Binder design against a Caudoviricetes 5' nucleotidase

The target is a 5' nucleotidase from Caudoviricetes.

Target sequence: MKAIVLDLDGVLVDFYNVNGWLPMLQAENAAPYLIAKPLGDYKKLNSLLAALQGYGYAVEVISWLAKGKTTKQFDSAVRKNKRAWLRKYYPAIDLRNVHVVKHGTNKWRVSNYKGGILFDDESGNVHAWQRDTSSGKAVRIKDETTLLDALESLIIQELE

Starting minibinder sequence: MSDIRTEELVIGGQRVRVVHDIDRRTLRIILGDDEYEYELEGGRDIVVELDWEEDEEGNVEIDPDAVFVFDLETNEIVPIKLRGRR

This is the structural model for those sequences.
Amino acid sequence: MKAIVLDLDGVLVDFYNVNGWLPMLQAENAAPYLIAKPLGDYKKLNSLLAALQGYGYAVEVISWLAKGKTTKQFDSAVRKNKRAWLRKYYPAIDLRNVHVVKHGTNKWRVSNYKGGILFDDESGNVHAWQRDTSSGKAVRIKDETTLLDALESLIIQELE
Amino acid sequence: MSDIRTEELVIGGQRVRVVHDIDRRTLRIILGDDEYEYELEGGRDIVVELDWEEDEEGNVEIDPDAVFVFDLETNEIVPIKLRGRR
Repeated sequence: MKAIVLDLDGVLVDFYNVNGWLPMLQAENAAPYLIAKPLGDYKKLNSLLAALQGYGYAVEVISWLAKGKTTKQFDSAVRKNKRAWLRKYYPAIDLRNVHVVKHGTNKWRVSNYKGGILFDDESGNVHAWQRDTSSGKAVRIKDETTLLDALESLIIQELE
Repeated sequence: MSDIRTEELVIGGQRVRVVHDIDRRTLRIILGDDEYEYELEGGRDIVVELDWEEDEEGNVEIDPDAVFVFDLETNEIVPIKLRGRR
């Protein structure tokens, strides 16, 4: 199956460099999800995602809501801000394929593309995907170049 | 005939059908034999997100009060009202 399943925070989004993000979340302020800068060369990554979709790849995003017991109002704001952020920086991603779910959700349980490749910075998510999906394909994001290198490799494979 | 759009969500490993009748401004969420119908206050291109609970056996139940609709054109929240459950 040709599918790319992406995390947001720590993969596309430089979330943890937002000054005061934790106190803001504790106050149910969803601003960090909107103001965070993109991680890495987002213009090139977006172009590669568009190109891969032209080769028949699906692109899915699965991202967690904030940790803890939160109000429905806060969760709605978080969902809205994550979508606005993606619309701004990653227009190649179809927002219909973006799933924002409760923190801790096993991503394979909400994915439409379990035969695809998961890209996630959390080793627990990578291991769960490897164990519990038919593809078993996952890449742990280690730094800002990991995703770029992986997407370029997929493009090269399509050209052969 | 109404402009009707159907999408599928996967929650807890189960398929949920989301049926949007644009002309009637209704949204139906269908999980197995359960069906929830909502009135929408607008939106032509929308996306739906929802919360759910799982029991010990992995059976999924949708929380009808935690359904979120976003207008894809504007990215604004589309207000909804639960009309009924089957």

The structures and effects on binding described here are all computed, so they are a model's plausible estimates rather than measurements.

Trial 1 makes the replacements D45Y/E53Q/N75F in the starting design, our first baseline, and is predicted to be strongly deleterious. In the baseline, the binder's loop residue D45 forms a salt bridge with target R96, and its strand residue E53 forms one with target K102. Binder N75 hydrogen bonds to the backbone of target K80 and rests against A84. The replacements remove both acids and exchange a small amide for a ring that cannot make that hydrogen bond. The model no longer places the binder reliably, so there are no new contacts to inspect and no way to apportion the blame.

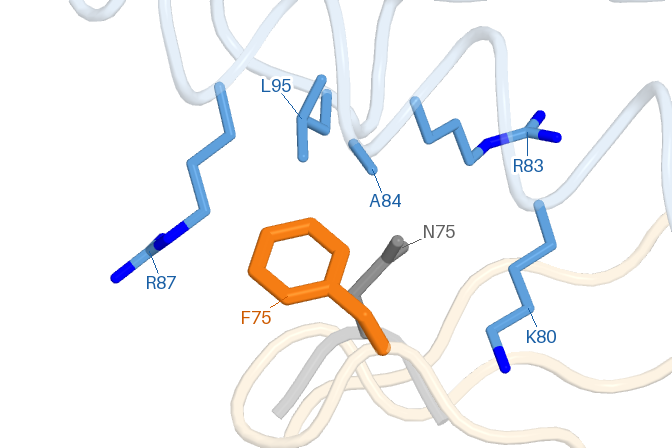
N75F is shown near target K80, R83, A84 and R87, with the old side chain in gray, the new one in orange and target residues in blue. The close-ups each come from a single predicted structure, whose polar contacts are dashed; a bond that most other predictions lack is treated as absent in the text.

Trial 2 tests E53T alone and is predicted to be neutral, so the baseline stays. The short, uncharged threonine gives up the salt bridge to target K102 and finds no lasting contact, while the neighboring binder residue W52 loses its backbone hydrogen bond to the same lysine. These contacts appear dispensable, perhaps because water can readily satisfy a surface lysine.

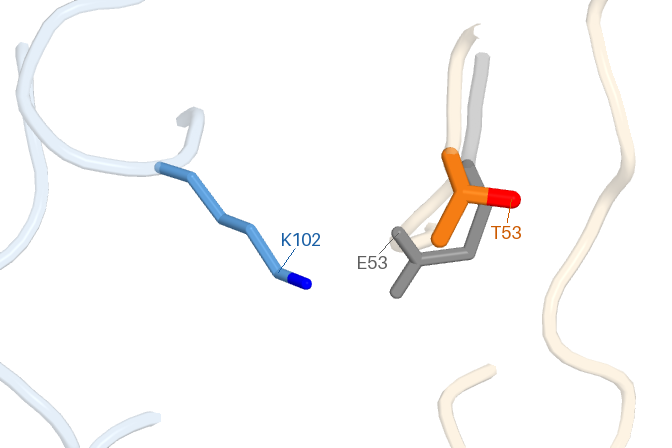
E53T is shown with target K102.

In trial 3, L9E is predicted to destabilize the complex severely. Binder L9, on the first strand, has no consistent contact with the target, yet with glutamate there the binding arrangement becomes uncertain. No lost interface contact explains this. One possibility is that the leucine supports the binder's own fold, where a charge would be costly.

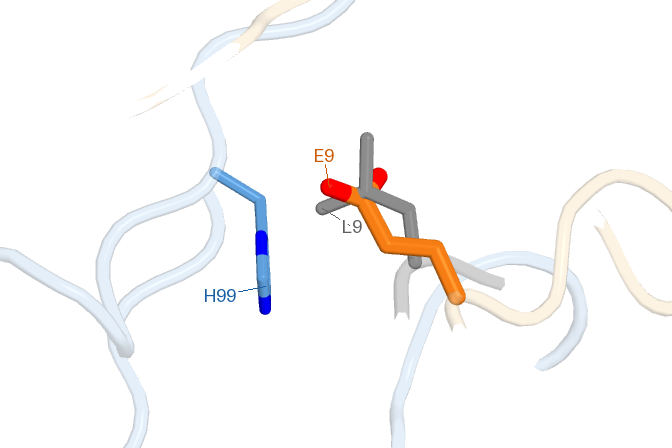
L9E is shown with target H99.

Trial 4, D63F/A66S/E76L, comes out far behind in the prediction. The binder's loop residues D63 and A66 both meet target K72 in the baseline, the first through a salt bridge and the second through packing, while binder E76 pairs with target K80. Hydrophobic residues cannot supply those charge pairs, which may account for the loss. The variant has no dependable placement, however, and the individual effects remain unresolved.

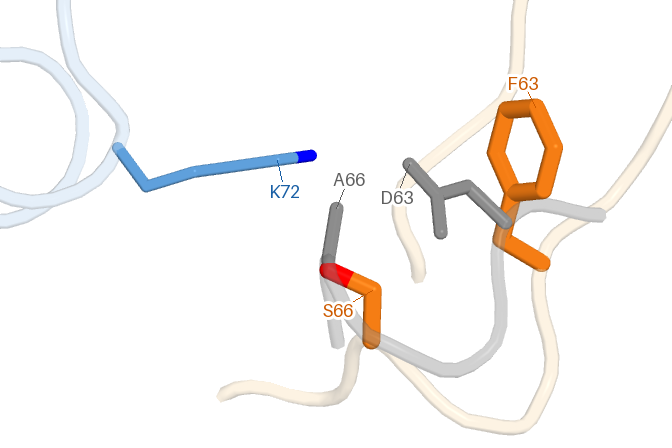
D63F and A66S are shown with target K72.

With F68Q, trial 5 is predicted to bind about as tightly as the baseline and is not adopted. The binder's F68 ring lies against S76 and R79 on a target helix. Glutamine keeps the S76 contact and hydrogen bonds to R79, although binder E49 loses its salt bridge to R79 and its packing against target V100. The new polar contact may offset these losses, since an arginine can accept either a ring alongside it or an oxygen at its tip.

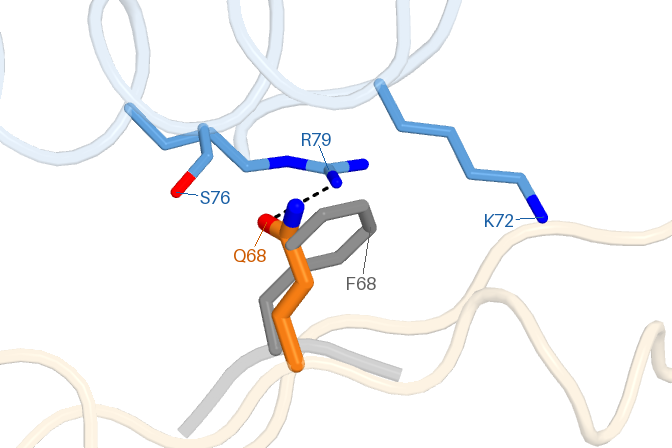
F68Q is shown with target K72, S76 and R79.

Trial 6 introduces V10I/G12A and is predicted to be beneficial, becoming the new baseline. Binder V10, on the first strand, touches target V110, S111 and N112, and isoleucine retains the V110 and N112 contacts. In the adjoining loop, A12 keeps the backbone hydrogen bonds that G12 makes with target R109. No new contact accounts for the gain. A slightly larger branched side chain might fit better against V110, or alanine might stiffen the loop, but this trial cannot separate the two.

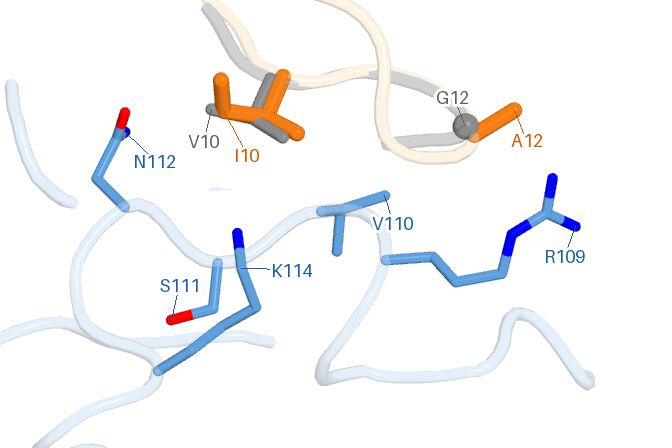
V10I and G12A are shown with target R109, V110, S111 and N112.

Trial 7, R5F/L9S/L50K, is predicted to bind more weakly and is set aside. Replacing binder R5 removes a positive charge from near target R96, though the phenylalanine makes no lasting contact. Position 9 trades a marginal contact with target H99 for one with N112, and position 50 still only grazes target R79. Binder I46 even gains a backbone hydrogen bond to R96. These contacts do not explain the decline, although losing L9 is a suspect, given trial 3.

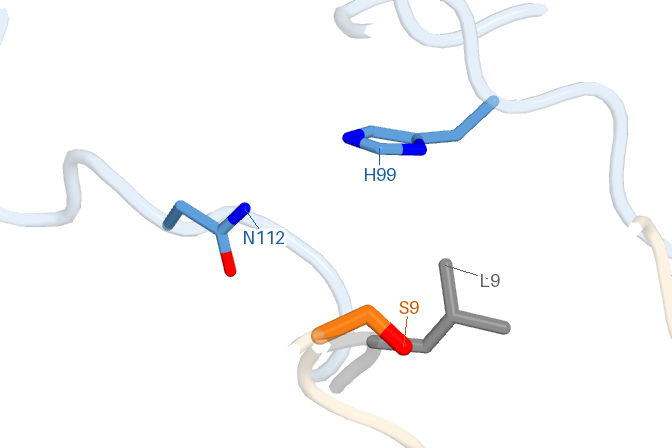
L9S is shown with target H99 and N112.

In trial 8, R5L/I10L/A12E falls well behind in the prediction. Binder L5 makes no stable contact, and E12 adds packing and a salt bridge with target R109 while keeping a backbone hydrogen bond to it. Meanwhile, leucine at position 10 only skims target R109, V110, N112 and K114, where isoleucine sits firmly against V110 and N112. That looser fit is a plausible cause, though it is not isolated. A new salt bridge evidently does not guarantee a better design.

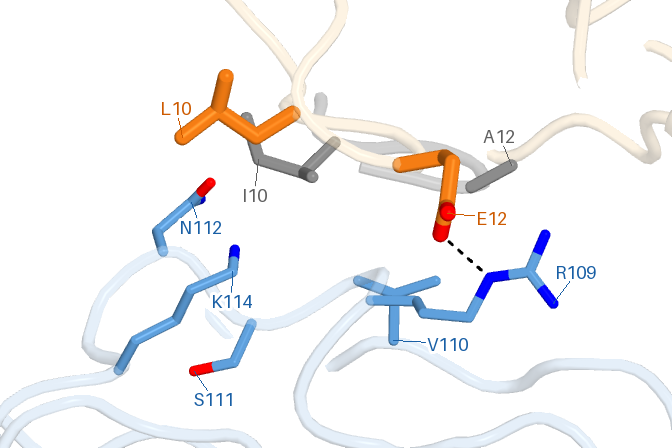
I10L and A12E are shown with target R109, V110 and N112.

Trial 9 combines E49Y/F70Y and is predicted to be highly deleterious. In the baseline, the binder's strand residue E49 lies against target R79 and R83 and forms salt bridges with both. F70, on another strand, covers target R79, K80 and R83. The variant cannot be positioned with any certainty. Exchanging an acid for a bulky neutral ring between arginines seems the more disruptive change, but the hydroxyl added at position 70 could also contribute.

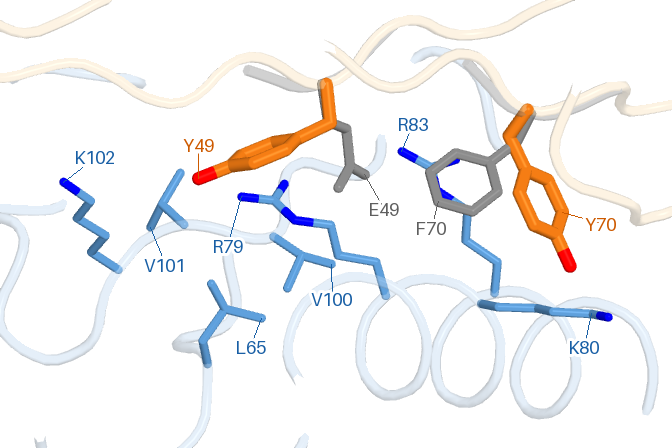
E49Y and F70Y are overlaid on the baseline's pose, with target R79, K80, R83 and V100.

Trial 10, L9D/F68L, is predicted to weaken binding. Binder D9 gains a hydrogen bond to target N112, and binder T74 gains a backbone hydrogen bond to target R87. On the other hand, L68 keeps target S76 but no longer reaches R79, and binder D51 loses its salt bridge to R79 and its contact with K102, while moving away from the like charge of target D75. Unlike glutamine in trial 5, leucine offers R79 nothing in place of the ring. Either this or the loss of L9 could explain the result.

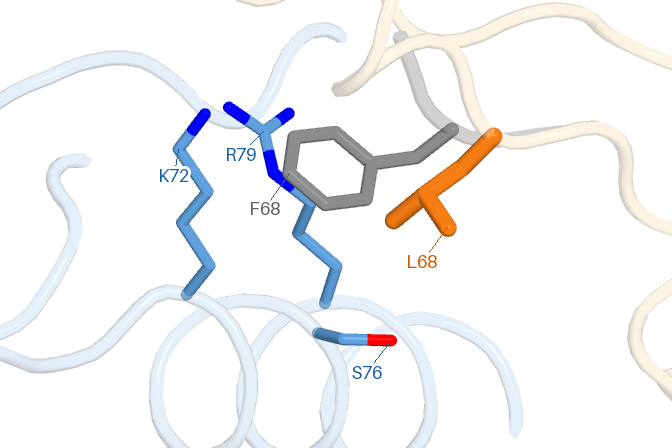
F68L is shown with target K72, S76 and R79.

In trial 11, E49R on its own is predicted to destabilize the complex greatly. The replacement puts a positive charge where the binder's glutamate pairs with target R79 and R83, and the model finds no convincing arrangement for the two proteins. Lost attraction and new repulsion are the natural inference. This isolates position 49 as sensitive, which trial 9 could only suggest.

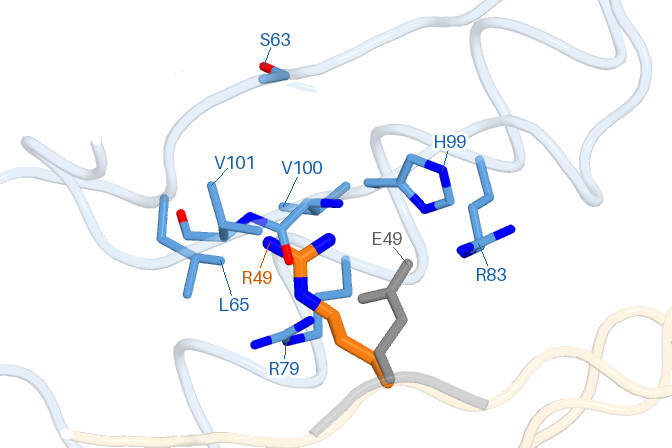
E49R is overlaid on the baseline's pose, with target R79, R83 and V100.

Trial 12 makes the conservative replacement L9V and comes out behind in the prediction. The only interface change is the loss of a faint contact with target H99, which seems too little to explain it. Glutamate and valine each do worse here alone, as do the combinations containing serine or aspartate. The pattern suggests that the binder needs leucine's size and shape as well as its hydrophobicity, possibly to hold the first strand in place.

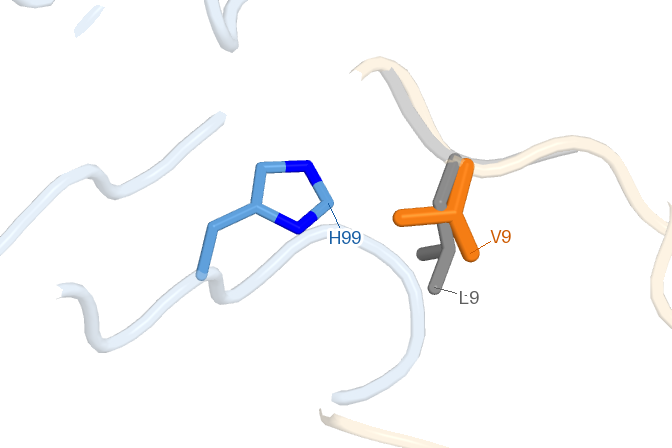
L9V is shown with target H99.

Trial 13, E49N/E73D, is predicted to be deleterious. Binder N49 still lies against target R79 and hydrogen bonds to R83, but the salt bridges are gone. In a binder loop, D73 preserves the backbone hydrogen bond to target R87. The lost charge at position 49 is therefore the likelier cause, with a neutral amide apparently only a partial substitute for the acid.

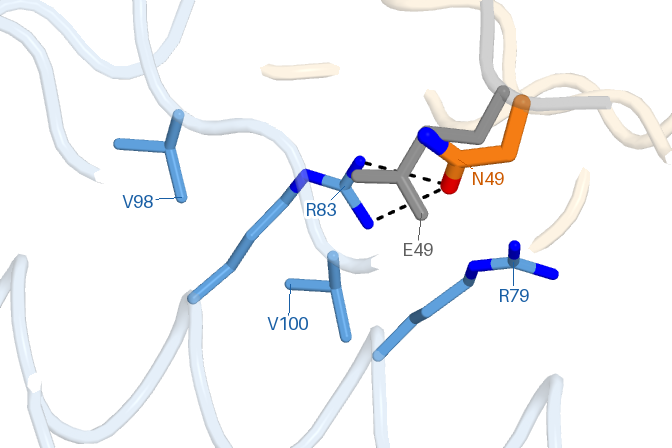
E49N is shown with target R79, R83, V98 and V100.

With E8M/L50Y/A66L, trial 14 is predicted to bind much more weakly. Binder E8 and L50 only brush target N112 and R79, respectively, while A66 sits against target K72. The model gives no trustworthy placement for the variant. Larger side chains at 50 and 66 might crowd the interface or the binder itself, but the cause is unsettled. As in trial 4, A66 changes only in company, so its own importance is unknown.

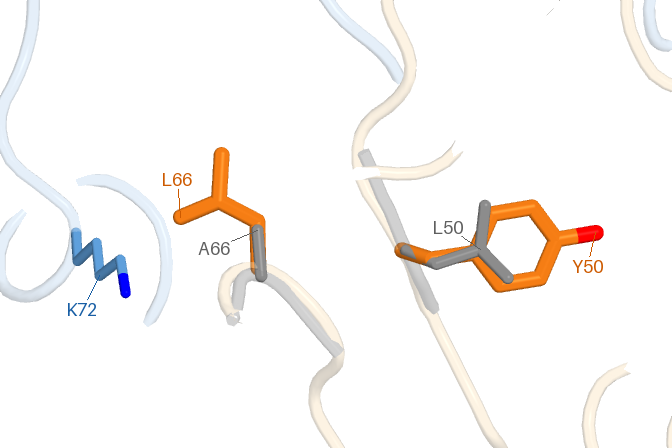
L50Y and A66L are shown with target K72.

In trial 15, W52L is predicted to be severely deleterious. The binder's tryptophan lies against target T105 and V110, and its backbone hydrogen bonds to K102. With leucine, the model cannot settle on how the proteins meet. Because trial 2 loses that backbone bond at no apparent cost, the broad indole ring is probably what matters, covering a surface that leucine is too small to span.

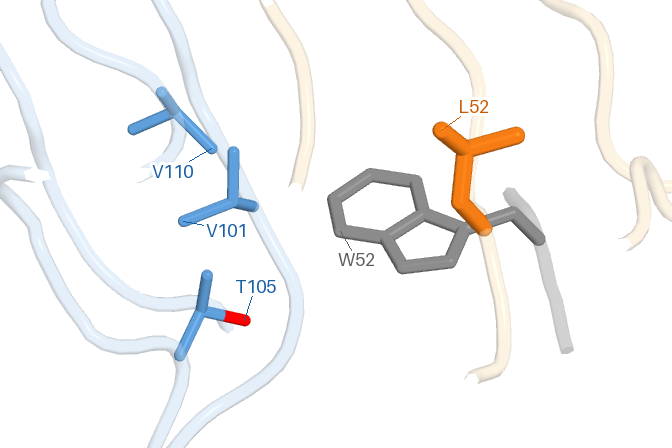
W52L is shown with target V101, T105 and V110.

Trial 16, A12S/E49P, lands far behind in the prediction, with no reliable placement. Serine could in principle keep the backbone hydrogen bonds between binder position 12 and target R109. Proline at 49, however, removes the acid facing target R79 and R83 and may distort the binder's strand. It is the stronger suspect, given the other results at 49, though serine is not tested separately.

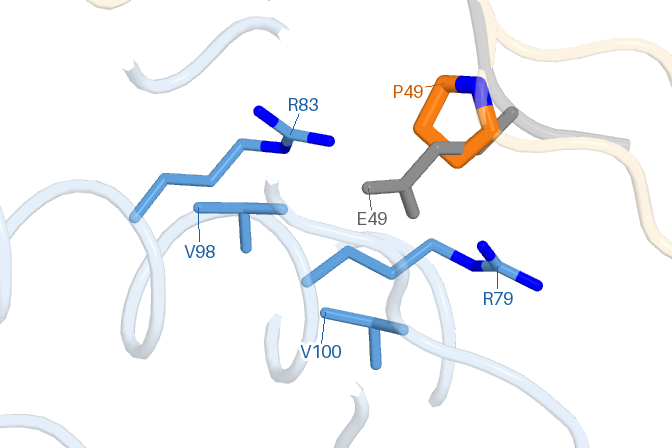
E49P is overlaid on the baseline's pose, with target R79, R83, V98 and V100.

Trial 17 reverses a charge with E7R and is predicted to stabilize the complex, so it becomes the baseline. Binder E7, on the first strand, forms a salt bridge with target R96 in the starting design but is only in fleeting contact by this point. R7 lies against R96 despite their like charges, while binder R5 is no longer close to it. Arginines can stack through their flat guanidinium groups, and such packing, together with the departure of R5, may outweigh the repulsion.

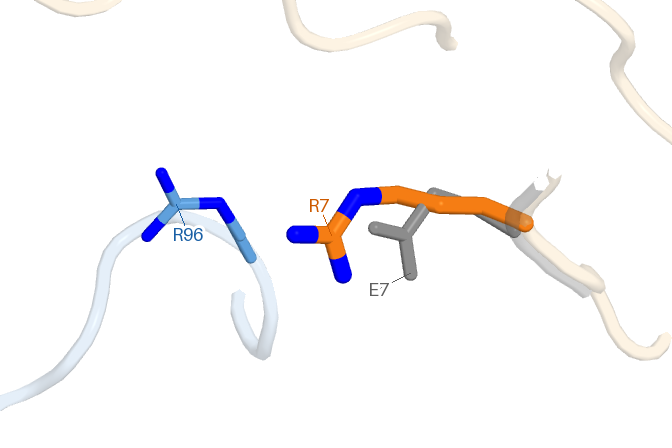
E7R is shown with target R96.

Trial 18, I11L/A12G/L50P, is predicted to bind more tightly and is carried forward. Binder position 11 still only grazes target R109, the restored G12 keeps its backbone hydrogen bonds to R109, and P50 loses a marginal contact with target R79. The larger changes are elsewhere. Binder F68 now also lies against target K80 and R83, and binder N75 hydrogen bonds to target R87. In exchange, binder V47 loses its packing against R83, and E49 and F70 lose theirs against R79. The binder seems to settle differently along the target helix, though no single replacement can be credited.

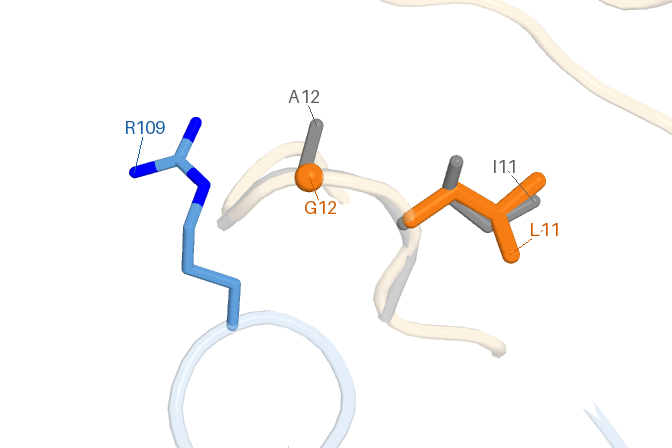
I11L and A12G are shown with target R109.

This is the best design overall, and it comes out far ahead of the start in the prediction, with a confidently modelled interface. It carries E7R/V10I/I11L/L50P, position 12 having returned to glycine.

Final sequence: MSDIRTRELILGGQRVRVVHDIDRRTLRIILGDDEYEYELEGGRDIVVEPDWEEDEEGNVEIDPDAVFVFDLETNEIVPIKLRGRR

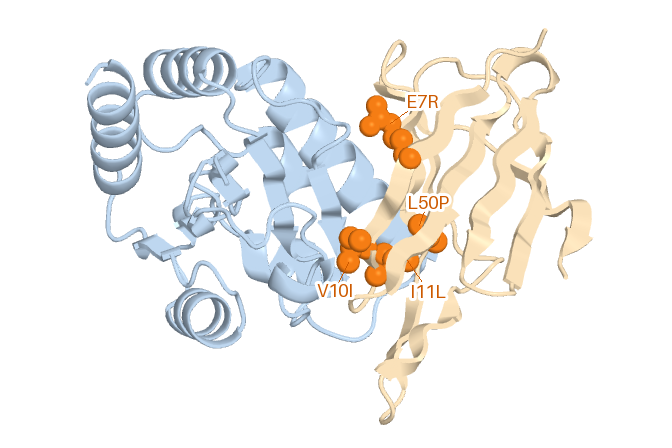
The whole final complex is shown with the target in pale blue, the binder in pale orange and the side chains that differ from the start as orange spheres.

For this target, the predictions favor a binder that meets a strongly basic surface with well-placed acids and broad side chains. The clearest requirements are an acid at binder position 49, facing target R79 and R83, and a large aromatic at 52, against target T105 and V110. Isoleucine at 10 also suits V110, while the loop at 12 and 13 holds target R109 through its backbone, with glycine or alanine workable at 12. Binder F68 and F70 cover the helix around target K80 and R83, although glutamine is tolerated at 68. Arginine at 7 is favored beside target R96. Binder D45, D51, E54 and E76 pair with target R96, R79, R109 and K80, respectively, but none is tested alone, and the pairing of E53 with K102 appears optional.

The predictions argue against removing or reversing the charge at 49, shrinking W52 and replacing L9, even though that leucine hardly meets the target. They also caution against judging a replacement by charge alone, or by one attractive new contact, without checking what happens to the packing around it.